Designing a minibinder against a Tateyamaria sulfotransferase

The surface covered by this binder is a patch of helices and loops on a sulfotransferase family protein from Tateyamaria, where charged side chains mingle with hydrophobic and aromatic ones. All structures and binding effects here are computed estimates that only experiments could confirm.

Target sequence: MLISHSHKFIFIKSPKSGGTSVERLLQHLCVPPGQVVKNKTPPIETNAGIVGFRGRLGDEPVPPKWYHHQTGQEICDKVPTDLWRSYFKFSVVRNPFARIVSQFLFRLRVTKESEQGFDALLQGFDAFLDDFPVRTQEAMFKVNGAWCLDFAIRFEDFRTGVETALGRIGVPELCSDLSHLKPGNDRLAGRPVADFFDTRRTRKFLDLERGAFEQFDYSTDPADAGLIGQNSSTIGAA

Starting binder: GDEEEAELLANATLDDEEFVIDWIHEAYRKVQAAKDAGEEPSEEDEKLLARFKEIKKKLDEVLDKKE

Backbone model:
């Protein structure tokens, strides 16, 4: 997450939506002029703004005060009301089906859980949907019952969305500095996202993220979610 | 295996590490909230936190490759 006082914006960073490229592009606007923000950083809070924590787990599993995936509600609770109302609030949004499959597949890579065949994988996905999607896009972007974003960059149309956002915050020249997003490291890259969804799972997931589908105008048909591991918005790099 | 690890290292991004960090932090919050309420924590959350040191080691290895 980022707050800039000079450019009067709040960037909310939703997981698995490509927000790190936007964060790297804009974080220099959130610190005093000439201060370098490293790829890994503790929380930085100055009169210029805020850069959320980005780095390694500490020796204990305790979250810092300002961190990368803070919800809009968490930010709203920690800043003055007039700041929250007046600053330009934006984020990257993603097709909810594609986003949740990306989250699940990454969880499997790091847990060393033994999955046997695709049917066993789908059982793990069912359990994941029951217990884990606490960070839905609705949970990220609803504040006191209202959607808080002034603008949403679509992951699927990323460069155009970033260019629009940069214009809105008064830094259109930064478009030339936008770095290439690498494809995700999903194990099933190239497979249809829809392979994780049948009628029952689709209904269950729509109940979890319904507001995001409506608010961001995403199709409720998993067949329209594309392929796992796709890179949707890149500038001339492999 | 070696192939799976090589794929993870070749395709890792900062978004992926941050997601795992969030997952651990969220499990910690949920377990603490359940204990504070006098309730039984989720078995899945406790299993995840029991693996904290293993997961941290794996994440640190991935991050070392990026630096």
């Amino acid at each position: 997450m980022l707050i800039s006082h000079s450019h009067k914006f709040i960037f909310i960073k939703s997981p698995k939506s490509g927000g790190t490229s936007v964060e790297r592009l804009l974080q220099h606007l959130c610190v005093p002029p000439g201060q370098v923000v490293k790829n890994k950083t503790p929380p930085i809070e100055t009169n210029a703004g805020i850069v959320g924590f980005r780095g390694r787990l500490g020796d204990e599993p305790v979250p810092p005060k300002w961190y990368h995936h803070q919800t809009g509600q968490e930010i709203c609770d920690k800043v003055p009301t007039d700041l929250w109302r007046s600053y330009f609030k934006f984020s990257v949004v993603r097709n909810p089906f594609a986003r949740i499959v990306s989250q699940f597949l990454f969880r499997l890579r790091v847990t060393k859980e033994s999955e046997q065949g695709f049917d066993a994988l789908l059982q793990g996905f069912d359990a994941f949907l029951d217990d884990f999607p606490v960070r839905t896009q609705e949970a990220m972007f609803k504040v006191n019952g209202a959607w808080c974003l002034d603008f949403a960059i679509r992951f699927e149309d990323f460069r155009t969305g970033v260019e629009t956002a940069l214009g809105r915050i008064g830094v259109p020249e930064l478009c030339s500095d936008l770095s290439h997003l690498k494809p995700g490291n999903d194990r099933l890259a190239g497979r249809p996202v829809a392979d994780f969804f049948d009628t029952r799972r689709t209904r269950k997931f729509l109940d979890l993220e319904r507001g995001a589908f409506e608010q961001f105008d995403y199709s409720t048909d998993p067949a329209d979610a594309g392929l796992i591991g796709q890179n949707s918005s890149t500038i001339g790099a492999a | 295996g070696d192939e799976e690890e090589a794929e993870l290292l070749a395709n890792a991004t900062l978004d992926d590490e941050e997601f795992v960090i969030d997952w651990i932090h969220e499990a910690y919050r949920k377990v603490q909230a359940a204990k504070d309420a006098g309730e039984e924590p989720s078995e899945e959350d406790e299993k995840l936190l029991a693996r904290f040191k293993e997961i941290k080691k794996k994440l640190d290895e991935v991050l070392d490759k990026k630096e």

The binder has 67 residues and three helices. Each trial makes one or more edits to the template, meaning the best design so far, and is compared with it.

1. What does E54->P do in the binder's third helix? The design ranks about the same, and the template stays. Neither residue makes lasting contact with the target, although binder R29 newly rests against target Y67. Proline often strains a helix, but any such cost goes unseen in this ranking.

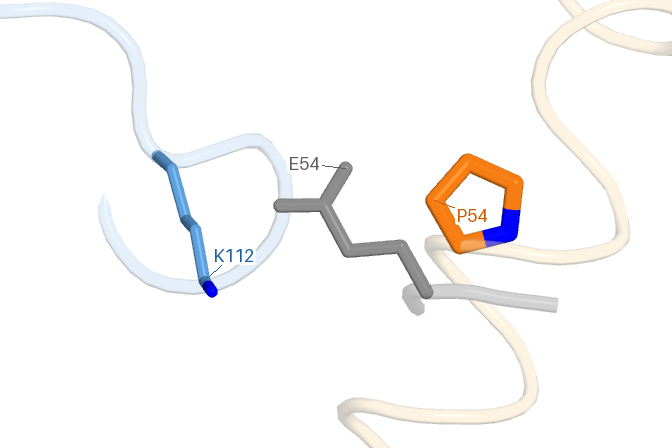
E54->P near target K112, with the old side chain gray, the new one orange and target residues blue. These views use one predicted model apiece and draw its polar contacts as dashes; the text counts only contacts that most of the models share.

2. How does H25->Y/K66->Q, in the second and third helices, fare? It ranks higher and becomes the template. Binder H25 lay against target L57 and P63; the larger tyrosine also reaches P61, V62, P64 and Y67. Binder K66 had no regular partner, and glutamine only grazes target K40. Wider coverage of a hydrophobic loop could explain the gain, but these edits come together and neither can claim it.

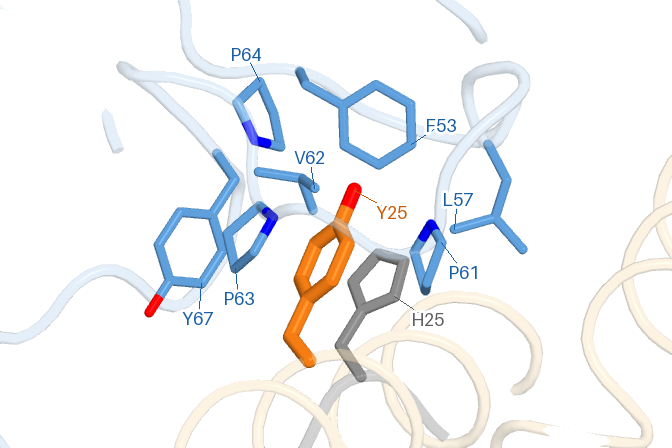
H25->Y beside target F53, L57, P61, V62, P63, P64 and Y67.

3. What follows from L59->M in the third helix? The variant outperforms the template by a wide margin in silico and replaces it. Leucine touched target L57, whereas methionine meets target F106 as the binder settles into a different position. Binder D2 and E5 gain salt bridges to target K112, and binder E4 gains one to target R187. Some contacts go, including the bridge from binder E26 to target R135. The benefit may come from the whole new arrangement, which engages the first helix, more than from methionine's own contact.

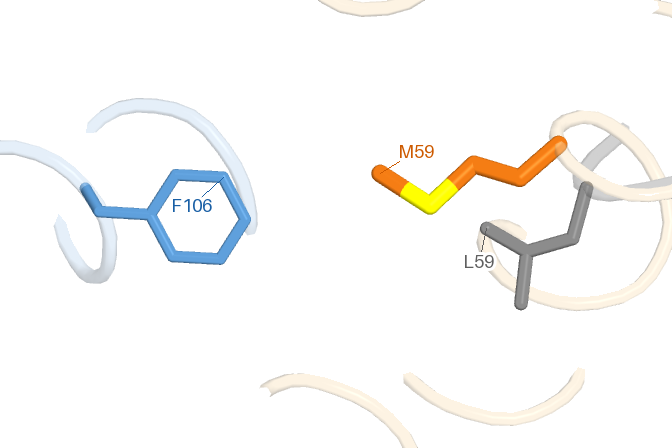
L59->M and target F106, with the old binder laid onto the new pose.

4. How does the second helix take F19->L/I21->K? The pair ranks far worse and is dropped. Binder L19 keeps phenylalanine's neighbors, target P15, K16, Q103 and F106. Binder K21 still touches target L57 and hydrogen-bonds to the backbone of G58 and E60, but gives up isoleucine's contacts with G55 and H68. The binder moves, losing its bridges to target K112 and R187. A charge may suit this hydrophobic spot poorly, though the leucine could also contribute.

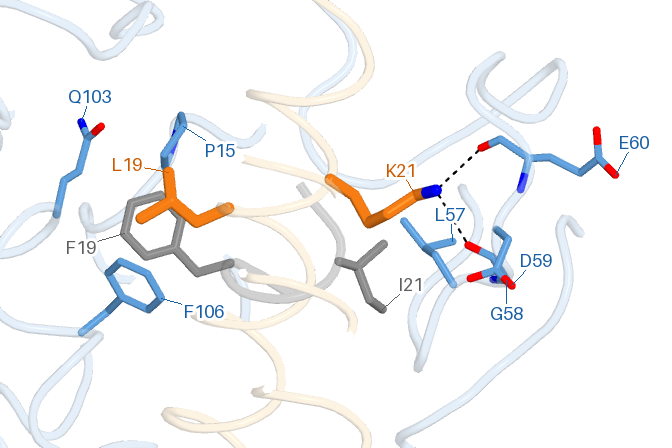
F19->L/I21->K among target P15, L57, G58, D59, E60, Q103 and F106.

5. What about Q32->K, farther along the second helix? By the model, this design is much less likely to bind, so the template holds. Neither side chain engages the target, and local contacts do not explain the result. The binder nevertheless repositions, losing the bridges to target K112 and R187 while binder E26 returns to target R135.

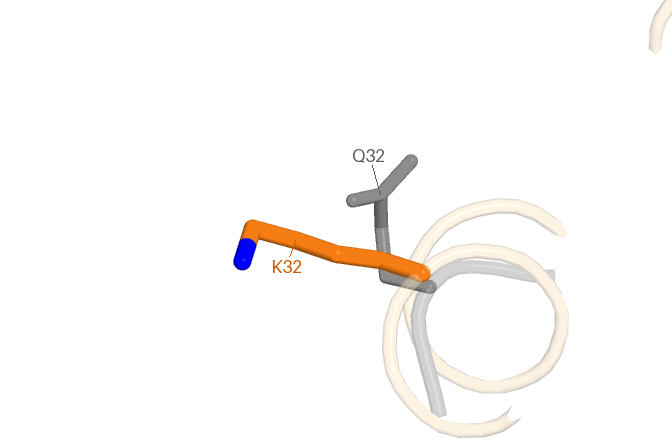
Q32->K with the old binder laid onto the new pose and no target residue close enough to draw.

6. Where does V20->S/Y25->F, both in the second helix, leave the design? It ranks much lower and is set aside. Binder V20 sat against target F106, while the small, polar serine only brushes V110. Binder F25 keeps tyrosine's contacts with target L57, P61, V62 and P63, adding P64 and Y67. The binder again moves off its K112 and R187 bridges. Lost hydrophobic contact at position 20 is a plausible cause, but it is not tested alone here.

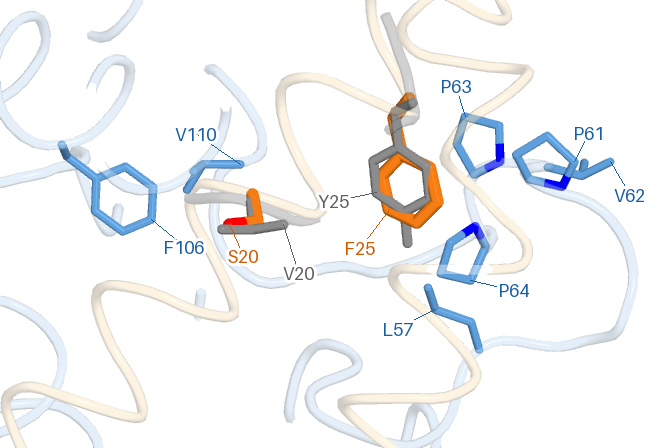
V20->S/Y25->F with target L57, P61, V62, P63, P64, F106 and V110.

7. What happens with W23->E in the middle of the second helix? The edit is predicted to be severely damaging and is not kept. The binder's tryptophan lay across target F106, R107 and V110. Glutamate forms a salt bridge with R107 but loses that packing, and the repositioned binder lets go of its bridges to target K112 and R187. An ion pair seems a poor substitute for a broad ring on this largely hydrophobic helix face.

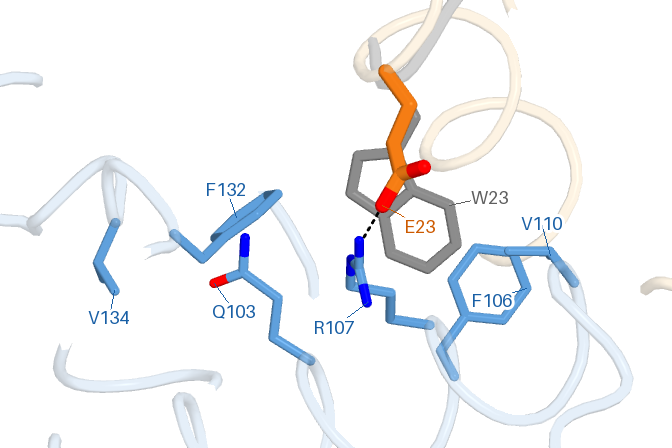
W23->E facing target Q103, F106, R107, V110, F132 and V134.

8. Does E67->D, at the binder's C-terminus, change anything? The ranking hardly moves, and the template keeps glutamate. That residue only skimmed target N39, while the shorter aspartate rests against it and makes a hydrogen bond. Elsewhere, binder I21 loses touch with target L57. A hydrogen bond at a flexible chain end may be worth little.

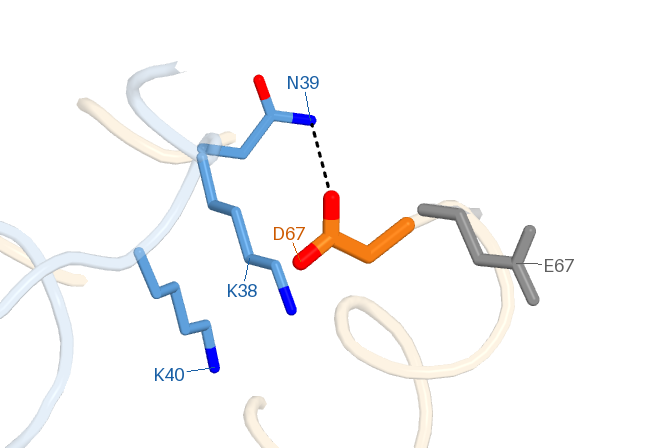
E67->D near target K38, N39 and K40.

9. What is the effect of D15->S early in the second helix? The variant underperforms badly in silico and is discarded. Binder D15 hydrogen-bonded to target T20, whereas serine makes only glancing contact with T20 and K16. The binder shifts, and its D2 and E4 lose their bridges to target K112 and R187. Serine can form hydrogen bonds, but aspartate's reach and charge appear to matter here.

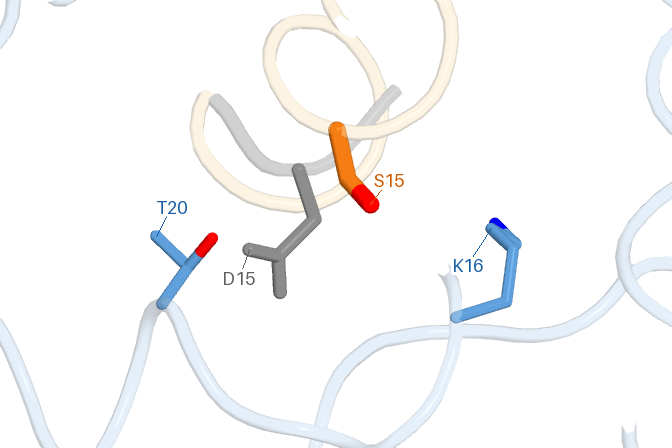
D15->S next to target K16 and T20.

10. How do the neighboring edits E18->M/F19->Y play out? Together they rank far lower, leaving the template unchanged. Binder M18 still touches target H68 but lacks glutamate's salt bridge to K13 and the backbone hydrogen bond to H68. Binder Y19 trades target K16 for H69 and gains a hydrogen bond to Q103. Removing the acid relieves a possible repulsion from target E23, yet the lost polar bonds may count for more. The tyrosine's share cannot be separated.

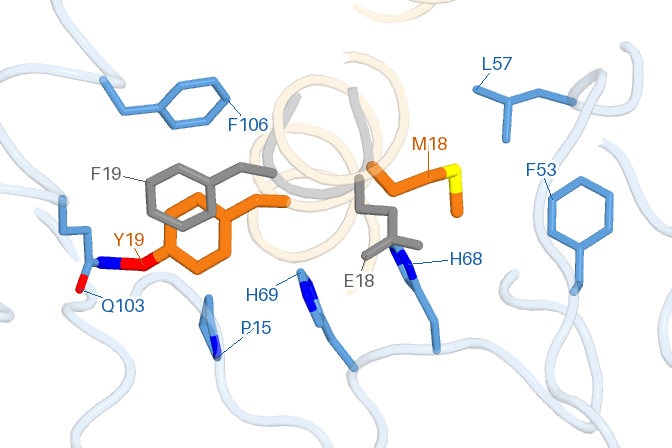
E18->M/F19->Y among target P15, F53, L57, H68, H69, Q103 and F106.

11. What comes of E26->L in the second helix? It is predicted to be tolerated, with no real gain, and is not carried forward. In this template binder E26 has no persistent partner. Leucine reaches target F132, and binder D15 adds a hydrogen bond to the backbone of target T20. Extra hydrophobic contact evidently need not lift a design.

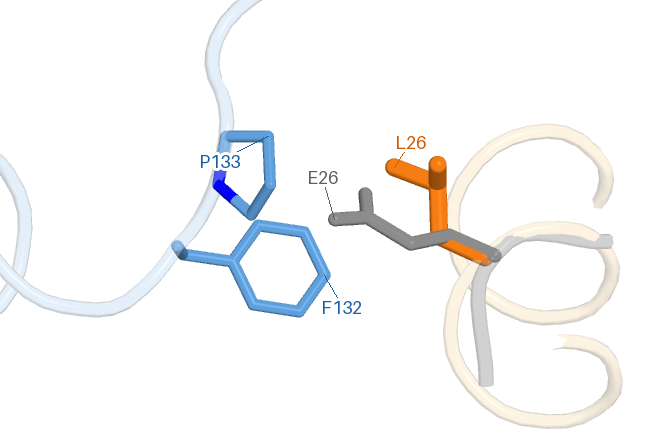
E26->L beside target F132 and P133.

12. How does L14->F/D22->N, also in the second helix, compare? This design ranks far worse, and the template stands. Binder L14 nestled against target T20 and N39, but phenylalanine finds no stable contact. Binder D22 hydrogen-bonded to target H68 and H69; asparagine lies against Y67 and H69 without those bonds. The binder also moves, and its E4 and E5 lose their salt bridges. Either poor fit of the ring or loss of the carboxylate could be responsible.

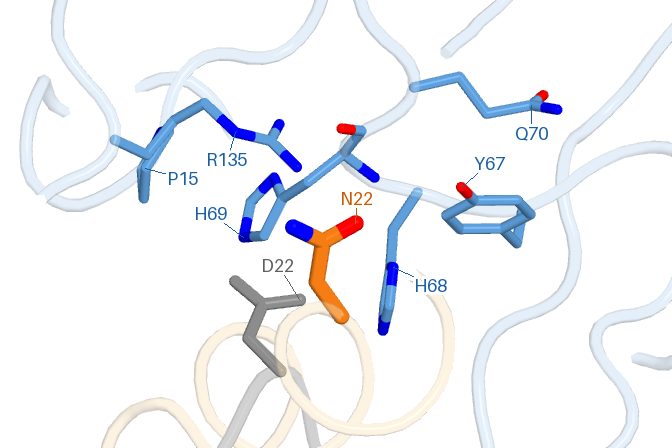
D22->N with target P15, Y67, H68, H69, Q70 and R135.

13. What does F19->M do on its own? The edit is predicted to be advantageous and enters the template. The binder's methionine keeps contact with target K16, Q103 and F106 while releasing P15. Binder E4 exchanges its bridge to target R187 for a hydrogen bond to S114. A flexible, unbranched chain may fit this site more easily than a ring. Leucine and tyrosine were tried here only alongside other edits, so their own effects remain unknown.

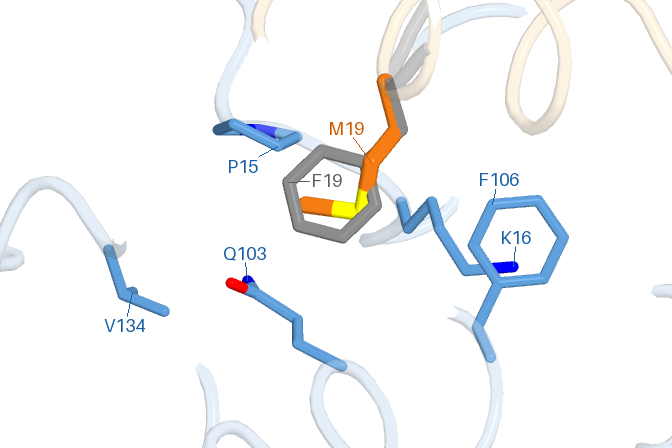
F19->M among target P15, K16, Q103, F106 and V134.

14. What if Y25->H restores the starting residue? The variant ranks level with the template, which retains tyrosine. The binder's histidine covers the same target residues, L57, P61, V62, P63 and Y67, and adds a hydrogen bond to Y67. A few contacts elsewhere go, including the bridge from binder D64 to target R56. Either ring seems adequate in this setting, a further reason not to credit tyrosine alone for trial 2.

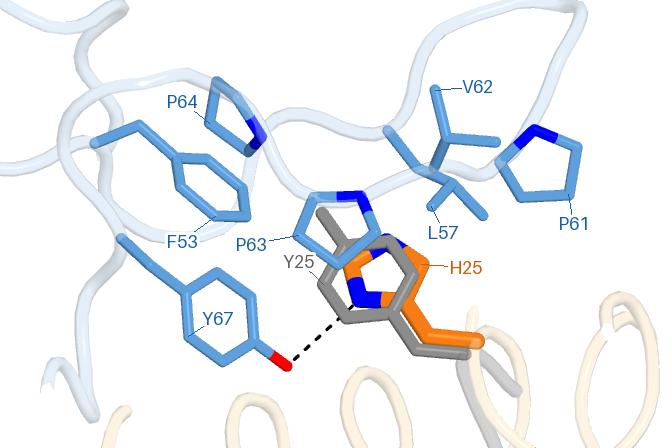
Y25->H against target F53, L57, P61, V62, P63, P64 and Y67.

15. How does N11->W/Y25->I, in the first and second helices, turn out? The model finds it far less likely to bind, and it is dropped. Binder N11 lightly touched target K182 and N185, while tryptophan lies against R24. Binder I25 keeps target V62 and P63 but loses L57, P61 and Y67. A branched side chain may cover this loop less well than a ring, although the bulky tryptophan could equally be the cause.

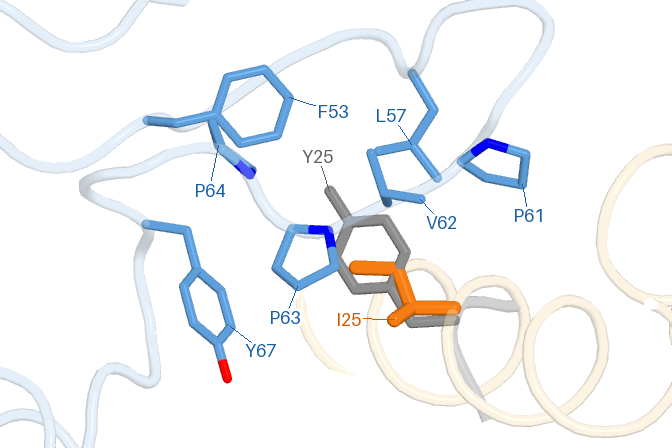
Y25->I against target F53, L57, P61, V62, P63, P64 and Y67.

16. What does V20->P do within the second helix? It ranks much worse and is not adopted. Binder V20 rested on target F106, but the proline variant cannot be placed reliably, so its contacts are unknown. Proline lacks a backbone NH and may distort the helix that carries much of the interface. Unlike position 54 in trial 1, this site directly faces the target.

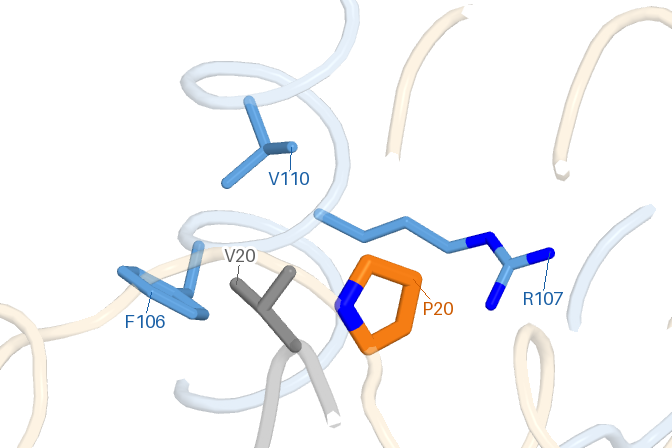
V20->P with target F106, R107 and V110, the variant laid onto the earlier design's pose.

17. What results from E4->F/F52->Y in the first and third helices? The pair underperforms in silico, and the template stays. Binder F4 lies against target R109 and R187, escaping glutamate's proximity to the acidic E115 but losing its hydrogen bond to S114. Binder Y52 keeps target V110 and loses phenylalanine's contact with R107. Either loss could account for the decline.

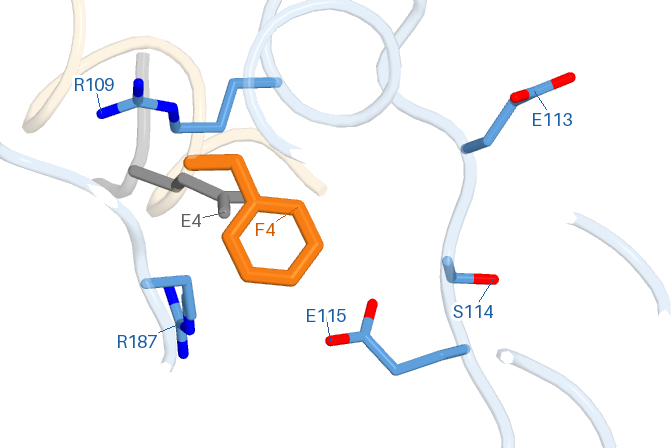
E4->F near target R109, E113, S114, E115 and R187.

The best design overall is the template from trial 13, carrying F19->M/H25->Y/L59->M/K66->Q. It ranks far higher than the start, and its interface is predicted with confidence. Binder M59 is no longer among its regular contacts, which fits an indirect role for that edit.

Final binder: GDEEEAELLANATLDDEEMVIDWIYEAYRKVQAAKDAGEEPSEEDEKLLARFKEIKKKMDEVLDKQE

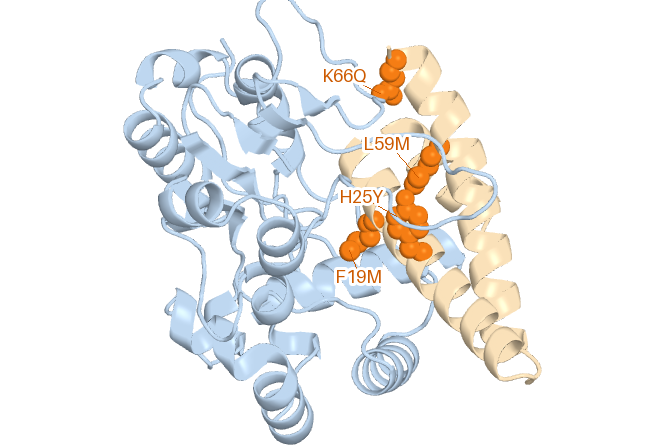
The whole final complex, with the target pale blue, the binder pale orange and side chains that differ from the start as orange spheres.

For this target, the predictions favor a second helix that presents hydrophobic side chains to two surfaces. Against target F106 and its neighbors, they favor methionine at binder position 19, valine at 20 and tryptophan at 23, with F52 nearby. Against the target loop from L57 to Y67, they favor a ring at binder position 25, either tyrosine or histidine, supported by I21, I24 and Y28.

Acids supply the polar anchors. Binder D15 bonds to target T20, binder E18 to target K13, and binder D22 to target H68 and H69, though only D15 was tested alone. Methionine at binder position 59 is favored, apparently for an arrangement that brings binder D2 and E5 to target K112. Binder positions 26, 54 and 67 tolerate the substitutions tried.

The predictions argue against serine at binder position 15, proline at 20, glutamate at 23 and lysine at 32, even though that last site makes no lasting contact. With less certainty, because the edits were paired, they also discourage polar or charged residues at 20 and 21 and removal of the acids at 18 and 22.